# Side-chain swaps in a nanobody against a RelE/ParE family toxin

The target is a type II toxin-antitoxin system RelE/ParE family toxin from the Parcubacteria group.

Target sequence: MGNKFRTILLQDIEIFISSLPFDDQDKISGAIEALSDKKFGSVYIRQLKGDIKELKVKKYRLIFFIHEEIVYFVRIFIKKTNKTPKNEIDMAEKNYKLITN

Starting nanobody, numbered sequentially along the chain: QVQLQESGGGLVQAGGSLRLSCAKSGRTSGLDVTGWFRQAPGKEREFVAAIRWLGGSTNYADSVKGRFTILRDKGMNTAYLQMNSLEPEDTAVYYCAAGKFFSVKESGYRFWGQGTQVTVSS

Co-folded model of the target and the binder:
Amino acid sequence: MGNKFRTILLQDIEIFISSLPFDDQDKISGAIEALSDKKFGSVYIRQLKGDIKELKVKKYRLIFFIHEEIVYFVRIFIKKTNKTPKNEIDMAEKNYKLITN
Amino acid sequence: QVQLQESGGGLVQAGGSLRLSCAKSGRTSGLDVTGWFRQAPGKEREFVAAIRWLGGSTNYADSVKGRFTILRDKGMNTAYLQMNSLEPEDTAVYYCAAGKFFSVKESGYRFWGQGTQVTVSS
Repeated sequence: MGNKFRTILLQDIEIFISSLPFDDQDKISGAIEALSDKKFGSVYIRQLKGDIKELKVKKYRLIFFIHEEIVYFVRIFIKKTNKTPKNEIDMAEKNYKLITN
Repeated sequence: QVQLQESGGGLVQAGGSLRLSCAKSGRTSGLDVTGWFRQAPGKEREFVAAIRWLGGSTNYADSVKGRFTILRDKGMNTAYLQMNSLEPEDTAVYYCAAGKFFSVKESGYRFWGQGTQVTVSS
């Protein structure tokens, strides 16, 4: 068993996911687990800005960053367009600054 | 395919203590959150406490903070609810629940036990 990331979801993100259909919860959980196992070829990730990245799962987008071997999931939203909304990136940057400094 | 079995309920005088257990069996992989809910007669089921197996972080309803403690035994797939300073208002059927993500709502949990009665007499 190789290196794994630890994962942390902000509580409001976790609560949002828990309100979804169980099948969608399963897909999100599986994608998070694959990322934690560093199985990058089995997940769809986009670079957004600096260290901030996006994980695509069905219609959902989870914004995350990795710091000191921990994956922090800080935003989740339902895709409406091909572009990540600026407010989601801005909120993720705010969390990035708080968590990393 | 997942069974939850509560135990430890009973009758206790106000000010007393009880410890509830929730044993999980079956295909429990990926069920990282165990929660306790309770339902008094004529009321809706309400959140009491939850614990994550990984990391051990906990959440409590305001009405039980400082009096109840949720604990886990990862090796035996058992979670516990230690209830101290019990009050008549704690009288309810207590349910164990399991899911993948934390929620204060019962709809966030996929699997449920059958419940154990806790009765607190004054």

Every structure and every effect on binding described here is a model's prediction, not a measurement.

## F102P

What happens when proline replaces Phe102 in the binder's CDR3 loop?

The predicted effect is strongly negative. Phe102 rests against the target's Gln11, Glu14 and Ile15, and its backbone hydrogen-bonds to Glu14 and Ser18. The model cannot place the candidate reliably. Proline removes both the aromatic ring and the backbone NH, and either loss could matter. The starting design remains the incumbent.

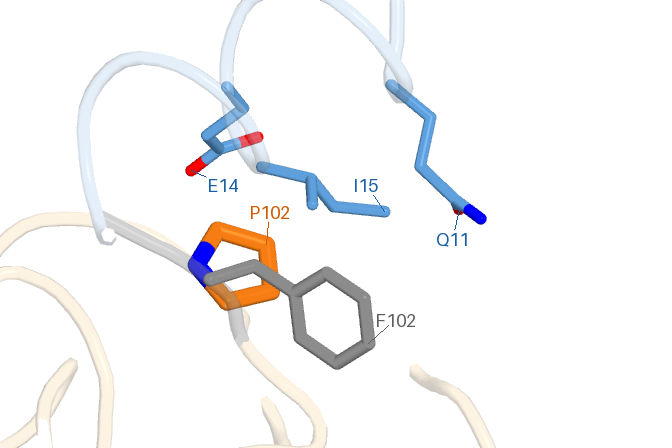
F102P overlaid on the earlier pose, with the old side chain gray, the new one orange, and target Gln11, Glu14 and Ile15 blue. Here and below, any dashes link polar atoms that lie close in one sampled model; the description keeps to bonds found in a majority of the models.

## S103M

How does methionine fare in place of the neighboring Ser103?

This candidate is far less likely to bind, by the model. Serine only grazes the target's Ser18, yet with methionine no dependable binding arrangement emerges. A long side chain may not fit beside the target helix, and serine stays.

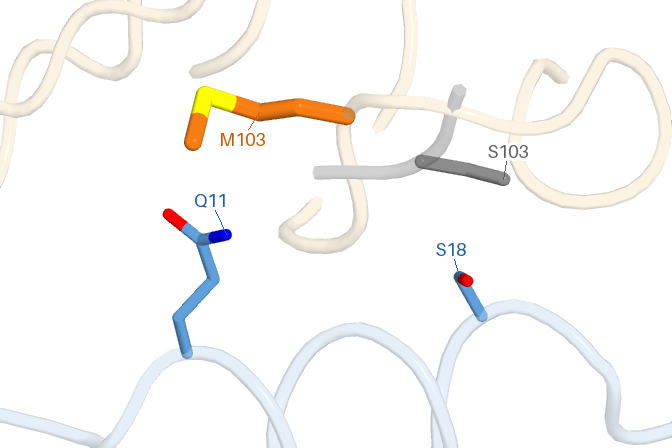
S103M overlaid on the earlier pose, with target Gln11 and Ser18.

## K100S

What does changing CDR3's Lys100 to serine do?

The swap is computed to be highly unfavorable. Lysine lies against the target's Asp26 and forms a salt bridge with it. Serine has neither the charge nor the reach, which may be why the candidate's placement becomes uncertain. Lysine is kept.

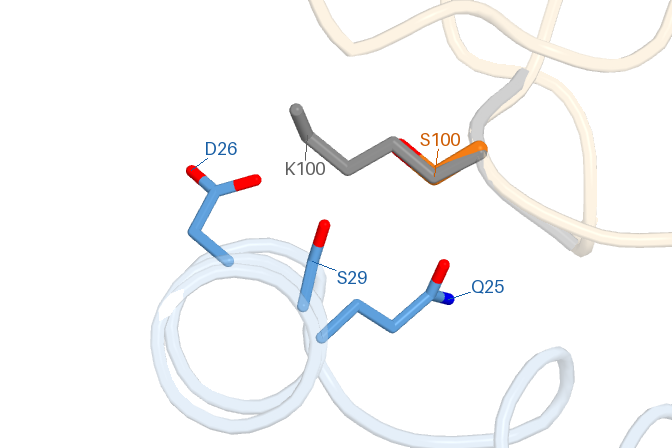
K100S overlaid on the earlier pose, with target Gln25, Asp26 and Ser29.

## R52N

In CDR2, how does asparagine compare with Arg52?

The predicted effect is positive, and this candidate becomes the incumbent. Arginine's salt bridge to the target's Glu14 gives way to a hydrogen bond and close packing with the same residue. The compact amide seems to fit well enough to offset losses elsewhere: binder Asn59 no longer bonds to target Gln11, and binder Lys100 stops packing against target Asp26.

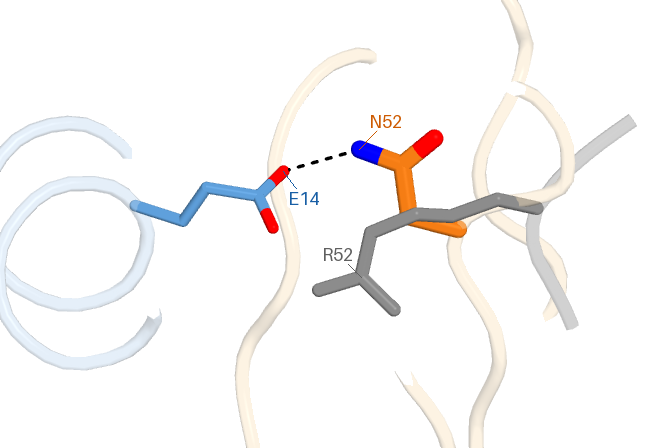
R52N beside target Glu14.

## N52Q

What if the new Asn52 is lengthened to glutamine?

By the model, the candidate is less likely to bind, so asparagine stays. Glutamine keeps the hydrogen bond to target Glu14 but loses the packing, suggesting that the shorter amide sits more snugly. Binder Asn59 regains its bond to target Gln11, while binder Arg110 loses one to the backbone of target Phe22.

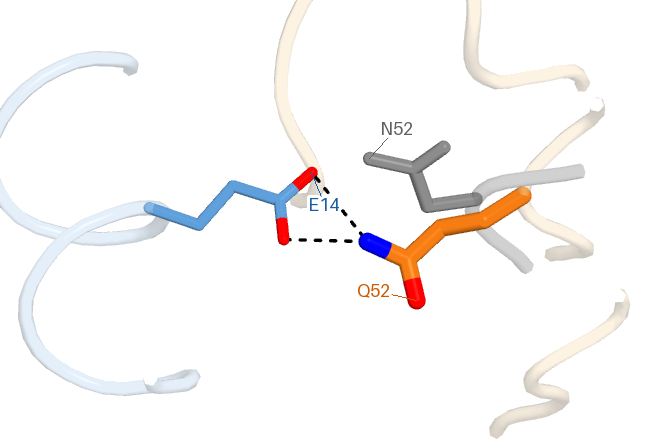
N52Q beside target Glu14.

## R110V

How does the incumbent respond to valine at CDR3's Arg110?

The predicted effect is large and negative, and the swap is dropped. Arginine lies along the target's Phe22, hydrogen-bonds to its backbone and pairs with the charge of Asp26. Short, nonpolar valine cannot supply those polar contacts, and the model finds no convincing placement.

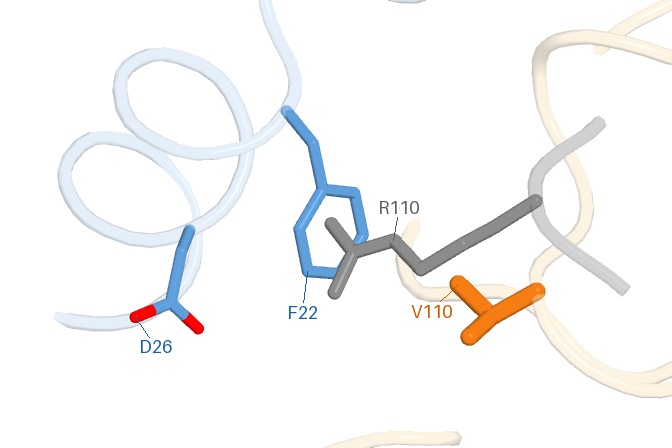
R110V with target Phe22 and Asp26.

## G55Q

What comes of replacing CDR2's Gly55 with glutamine?

The swap is computed to be favorable and joins R52N in the incumbent. Glycine makes no lasting contact, whereas glutamine hydrogen-bonds to the backbone of the target's strand residues Thr7 and Leu9 and presses against Ile8, Leu9 and Glu14. This added surface plausibly outweighs the lost bond between binder Arg110 and the backbone of target Phe22.

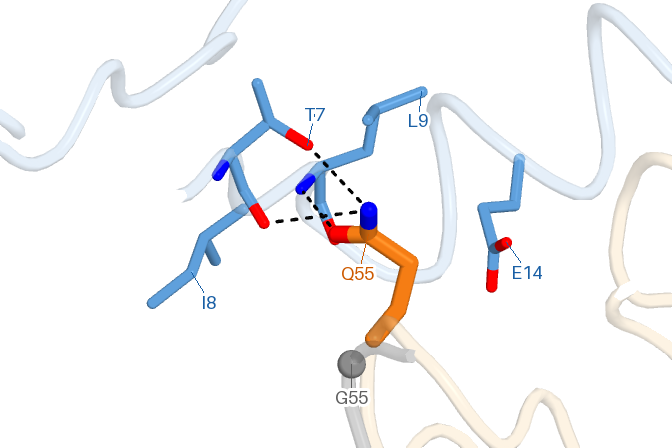
G55Q with target Thr7, Ile8, Leu9 and Glu14.

## R110G

With Gln55 in place, what does glycine do at binder position 110?

It makes the candidate much less likely to bind, by the model. The salt bridge to target Asp26 disappears, and contact with target Phe22 becomes faint. Binder Gln55 also loses its bond to target Thr7. As with valine, arginine's length and charge appear to be missed, and it is retained.

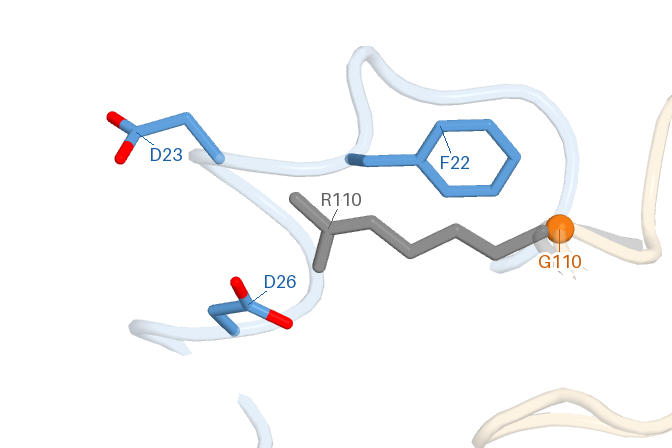
R110G with target Phe22, Asp23 and Asp26.

## F102W

How does tryptophan compare with the binder's Phe102?

It is computed to be strongly unfavorable and is set aside. Packing shifts from the target's Gln11 and Glu14 to Glu14 and Ile15, and the backbone hydrogen bond moves from Ser18 to Glu14. Binder Gln55 loses its bond to target Thr7. The larger ring may push the loop out of position.

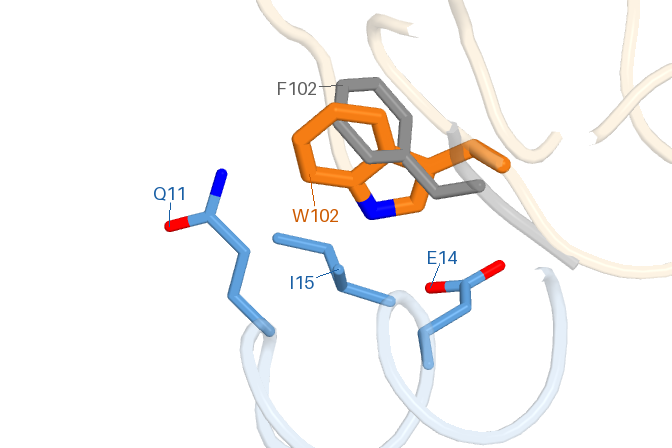
F102W with target Gln11, Glu14 and Ile15.

## G108Q

What follows when CDR3's Gly108 becomes glutamine?

The predicted effect is strongly negative, so glycine stays. Glycine skims the target's Ser18 and Phe22, while glutamine hydrogen-bonds to Gln25. Binder Asn59 and Arg110 gain bonds to target Gln11 and Gln25, respectively. However, binder Gln55 loses its bond to target Thr7, and binder Phe102 leaves target Gln11. These mixed changes do not readily explain so large a drop.

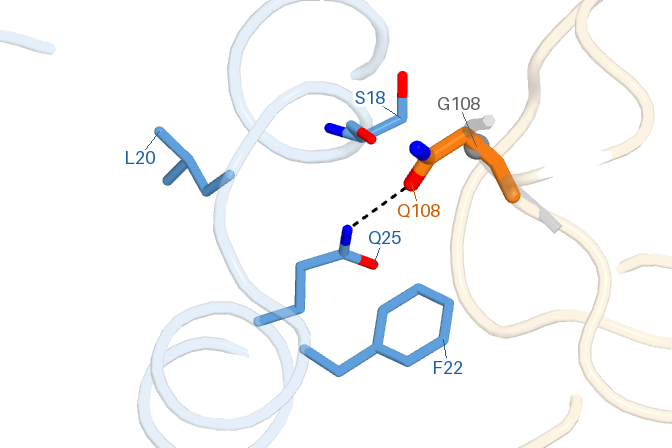
G108Q with target Ser18, Leu20, Phe22 and Gln25.

## G108S

And if Gly108 becomes serine instead?

The predicted effect is roughly neutral, and the incumbent keeps glycine. Serine turns a glancing contact with target Ser18 into packing and a hydrogen bond to its backbone, but binder Phe102 comes away from target Gln11. Gain and loss may cancel.

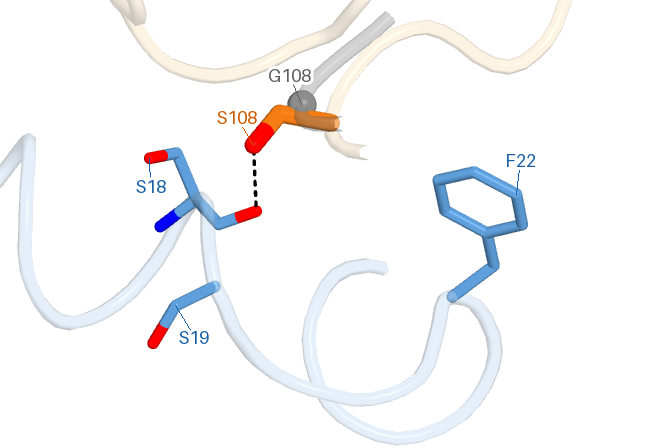
G108S with target Ser18, Ser19 and Phe22.

## F102L

What does leucine do in place of the binder's Phe102?

The candidate is more likely to bind, by the model, and takes over as incumbent. Leucine gives up packing with target Gln11 but stays against Glu14, and its backbone now bonds to Glu14 as well as Ser18.

Target Gln11 gains hydrogen bonds with the binder's Asn59 and Thr58 backbone. Binder Ser103 bonds to target Ser18, although binder Gln55 loses its bond to target Thr7. The smaller hydrophobic side chain may let both loops settle against the helix.

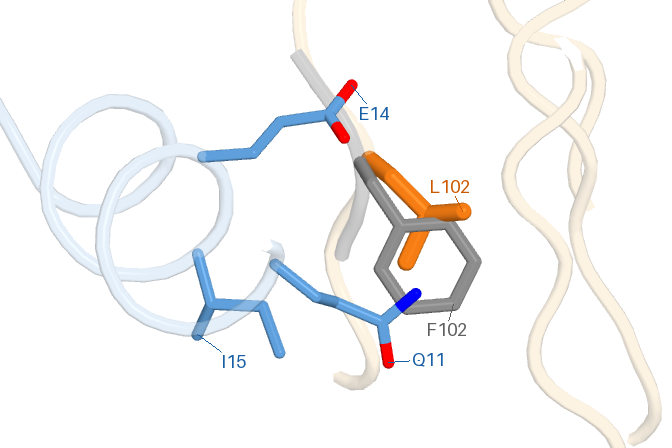
F102L with target Gln11, Glu14 and Ile15.

## S103T

What is the effect of threonine at CDR3's Ser103?

The swap is computed to be very unfavorable and is discarded. The hydrogen bond to target Ser18 is replaced by packing, and binder Leu102 loses its backbone bond to that residue. Binder Thr58 and Asn59 release target Gln11, though binder Gln55 gains contact with target Leu9. An extra methyl group seems enough to unseat the loop.

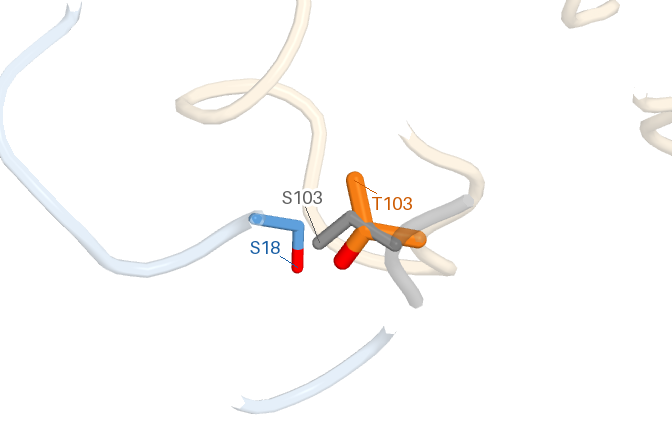
S103T beside target Ser18.

## Q55Y

How does tyrosine fare in place of CDR2's Gln55?

Its predicted effect is positive, and the incumbent now carries it. Glutamine's hydrogen bonds to the target's Glu14 and Leu9 backbone are exchanged for packing against Thr7, Leu9 and Ile32. Binder Ser103 loses its bond to target Ser18. A broad ring probably suits this largely nonpolar patch, spanning strand and helix, better than an amide does.

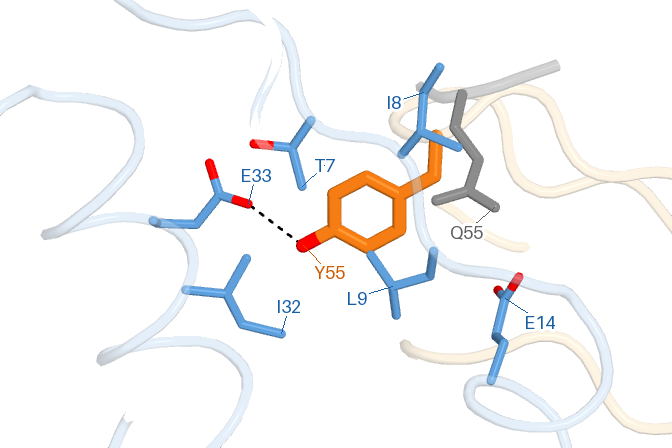
Q55Y with target Thr7, Ile8, Leu9, Glu14, Ile32 and Glu33.

## R110I

What happens with isoleucine at the binder's Arg110?

Binding becomes far less likely, by the model, so arginine stays. Isoleucine still lies against target Phe22, but the hydrogen bond to that residue's backbone and the salt bridge to target Asp26 are gone. Binder Lys100 gains packing with Asp26. Hydrophobic contact alone apparently cannot replace arginine's polar interactions.

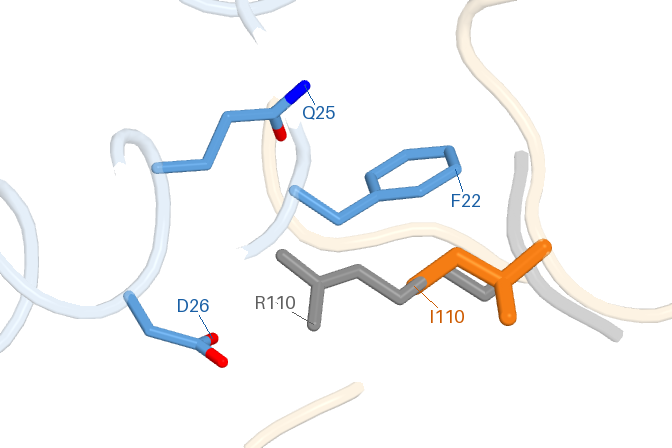
R110I with target Phe22, Gln25 and Asp26.

## L102F

Now that the binder has Tyr55, what if Leu102 reverts to phenylalanine?

The reversal is computed to be unfavorable, and leucine is kept. The backbone bonds to target Glu14 and Ser18 survive, and both the ring and binder Ser57 meet target Gln11. But binder Thr58 and Asn59 lose their bonds to Gln11, and Tyr55 parts from target Ile32. The ring may disturb how CDR2 sits.

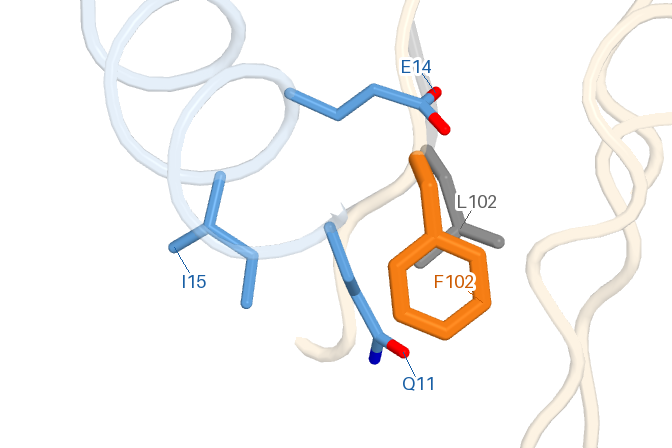
L102F with target Gln11, Glu14 and Ile15.

## S103R

How does arginine compare with the binder's Ser103?

The predicted effect is strongly negative, leaving the incumbent unchanged. Where serine just brushes target Ser18, arginine bonds to its backbone and leans on Ser18 and Ser19. Meanwhile, binder Tyr55 loses target Ile32, and binder Thr58 and Asn59 lose their bonds to target Gln11. As with methionine and threonine, added bulk is a plausible cause.

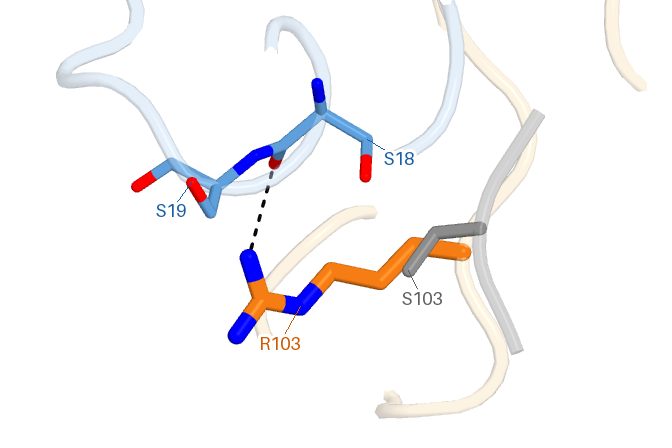
S103R with target Ser18 and Ser19.

## L102Y

What does tyrosine do in place of the binder's Leu102?

The candidate is much less likely to bind, by the model, and leucine stays. Tyrosine keeps the backbone bonds and extends packing from target Glu14 to Gln11 and Ile15, but binder Thr58 and Asn59 again lose their bonds to Gln11. The contacts do not show why it fares worse than phenylalanine.

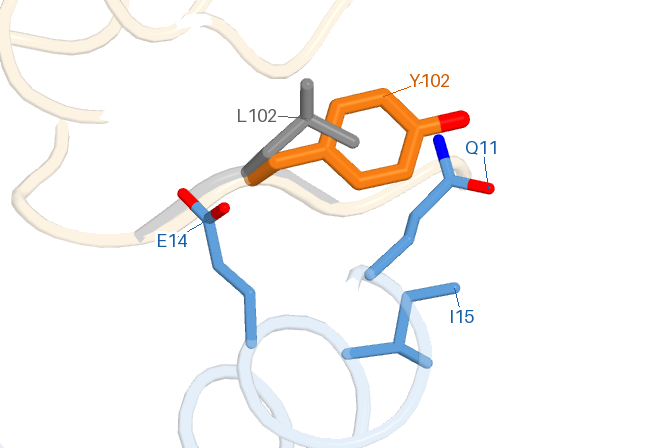
L102Y with target Gln11, Glu14 and Ile15.

## R52N+G55Y+F102L

The best design overall carries R52N+G55Y+F102L. By the model, it is far more likely to bind than the starting nanobody, and its interface is predicted with confidence.

Final sequence: QVQLQESGGGLVQAGGSLRLSCAKSGRTSGLDVTGWFRQAPGKEREFVAAINWLYGSTNYADSVKGRFTILRDKGMNTAYLQMNSLEPEDTAVYYCAAGKFLSVKESGYRFWGQGTQVTVSS

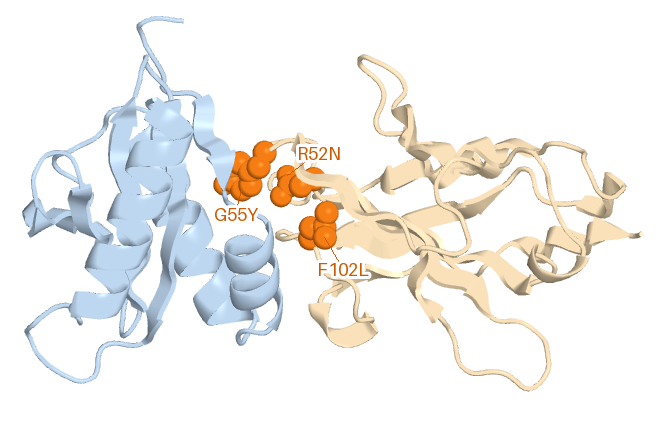
The whole final complex, with the target pale blue, the binder pale orange, and side chains that differ from the start as orange spheres.

## What this target wants from a binder

In CDR2, the predictions favor a short amide, Asn52, against target Glu14, and an aromatic ring, Tyr55, over target Thr7, Leu9 and Ile32. Hydrogen bonds from binder Ser57 to target Glu14, and from the binder's Thr58 backbone and Asn59 to target Gln11, accompany them.

In CDR3, they favor long, positively charged Lys100 and Arg110 beside target Asp26, with the arginine also covering target Phe22. Position 102 does best with leucine, a medium-sized hydrophobic residue whose backbone bonds to target Glu14 and Ser18. Binder Phe101 nestles among target Leu9, Glu14, Ile17, Ser18, Gln25 and Ser29 and looks central, although no swap tests it.

The predictions argue against removing the charge at binder position 100 or 110, placing proline or an aromatic ring at 102, or going larger than serine at 103 or 108. Several unfavorable swaps add local contacts while others vanish elsewhere, so each side chain is best judged by its modelled effect on the whole interface.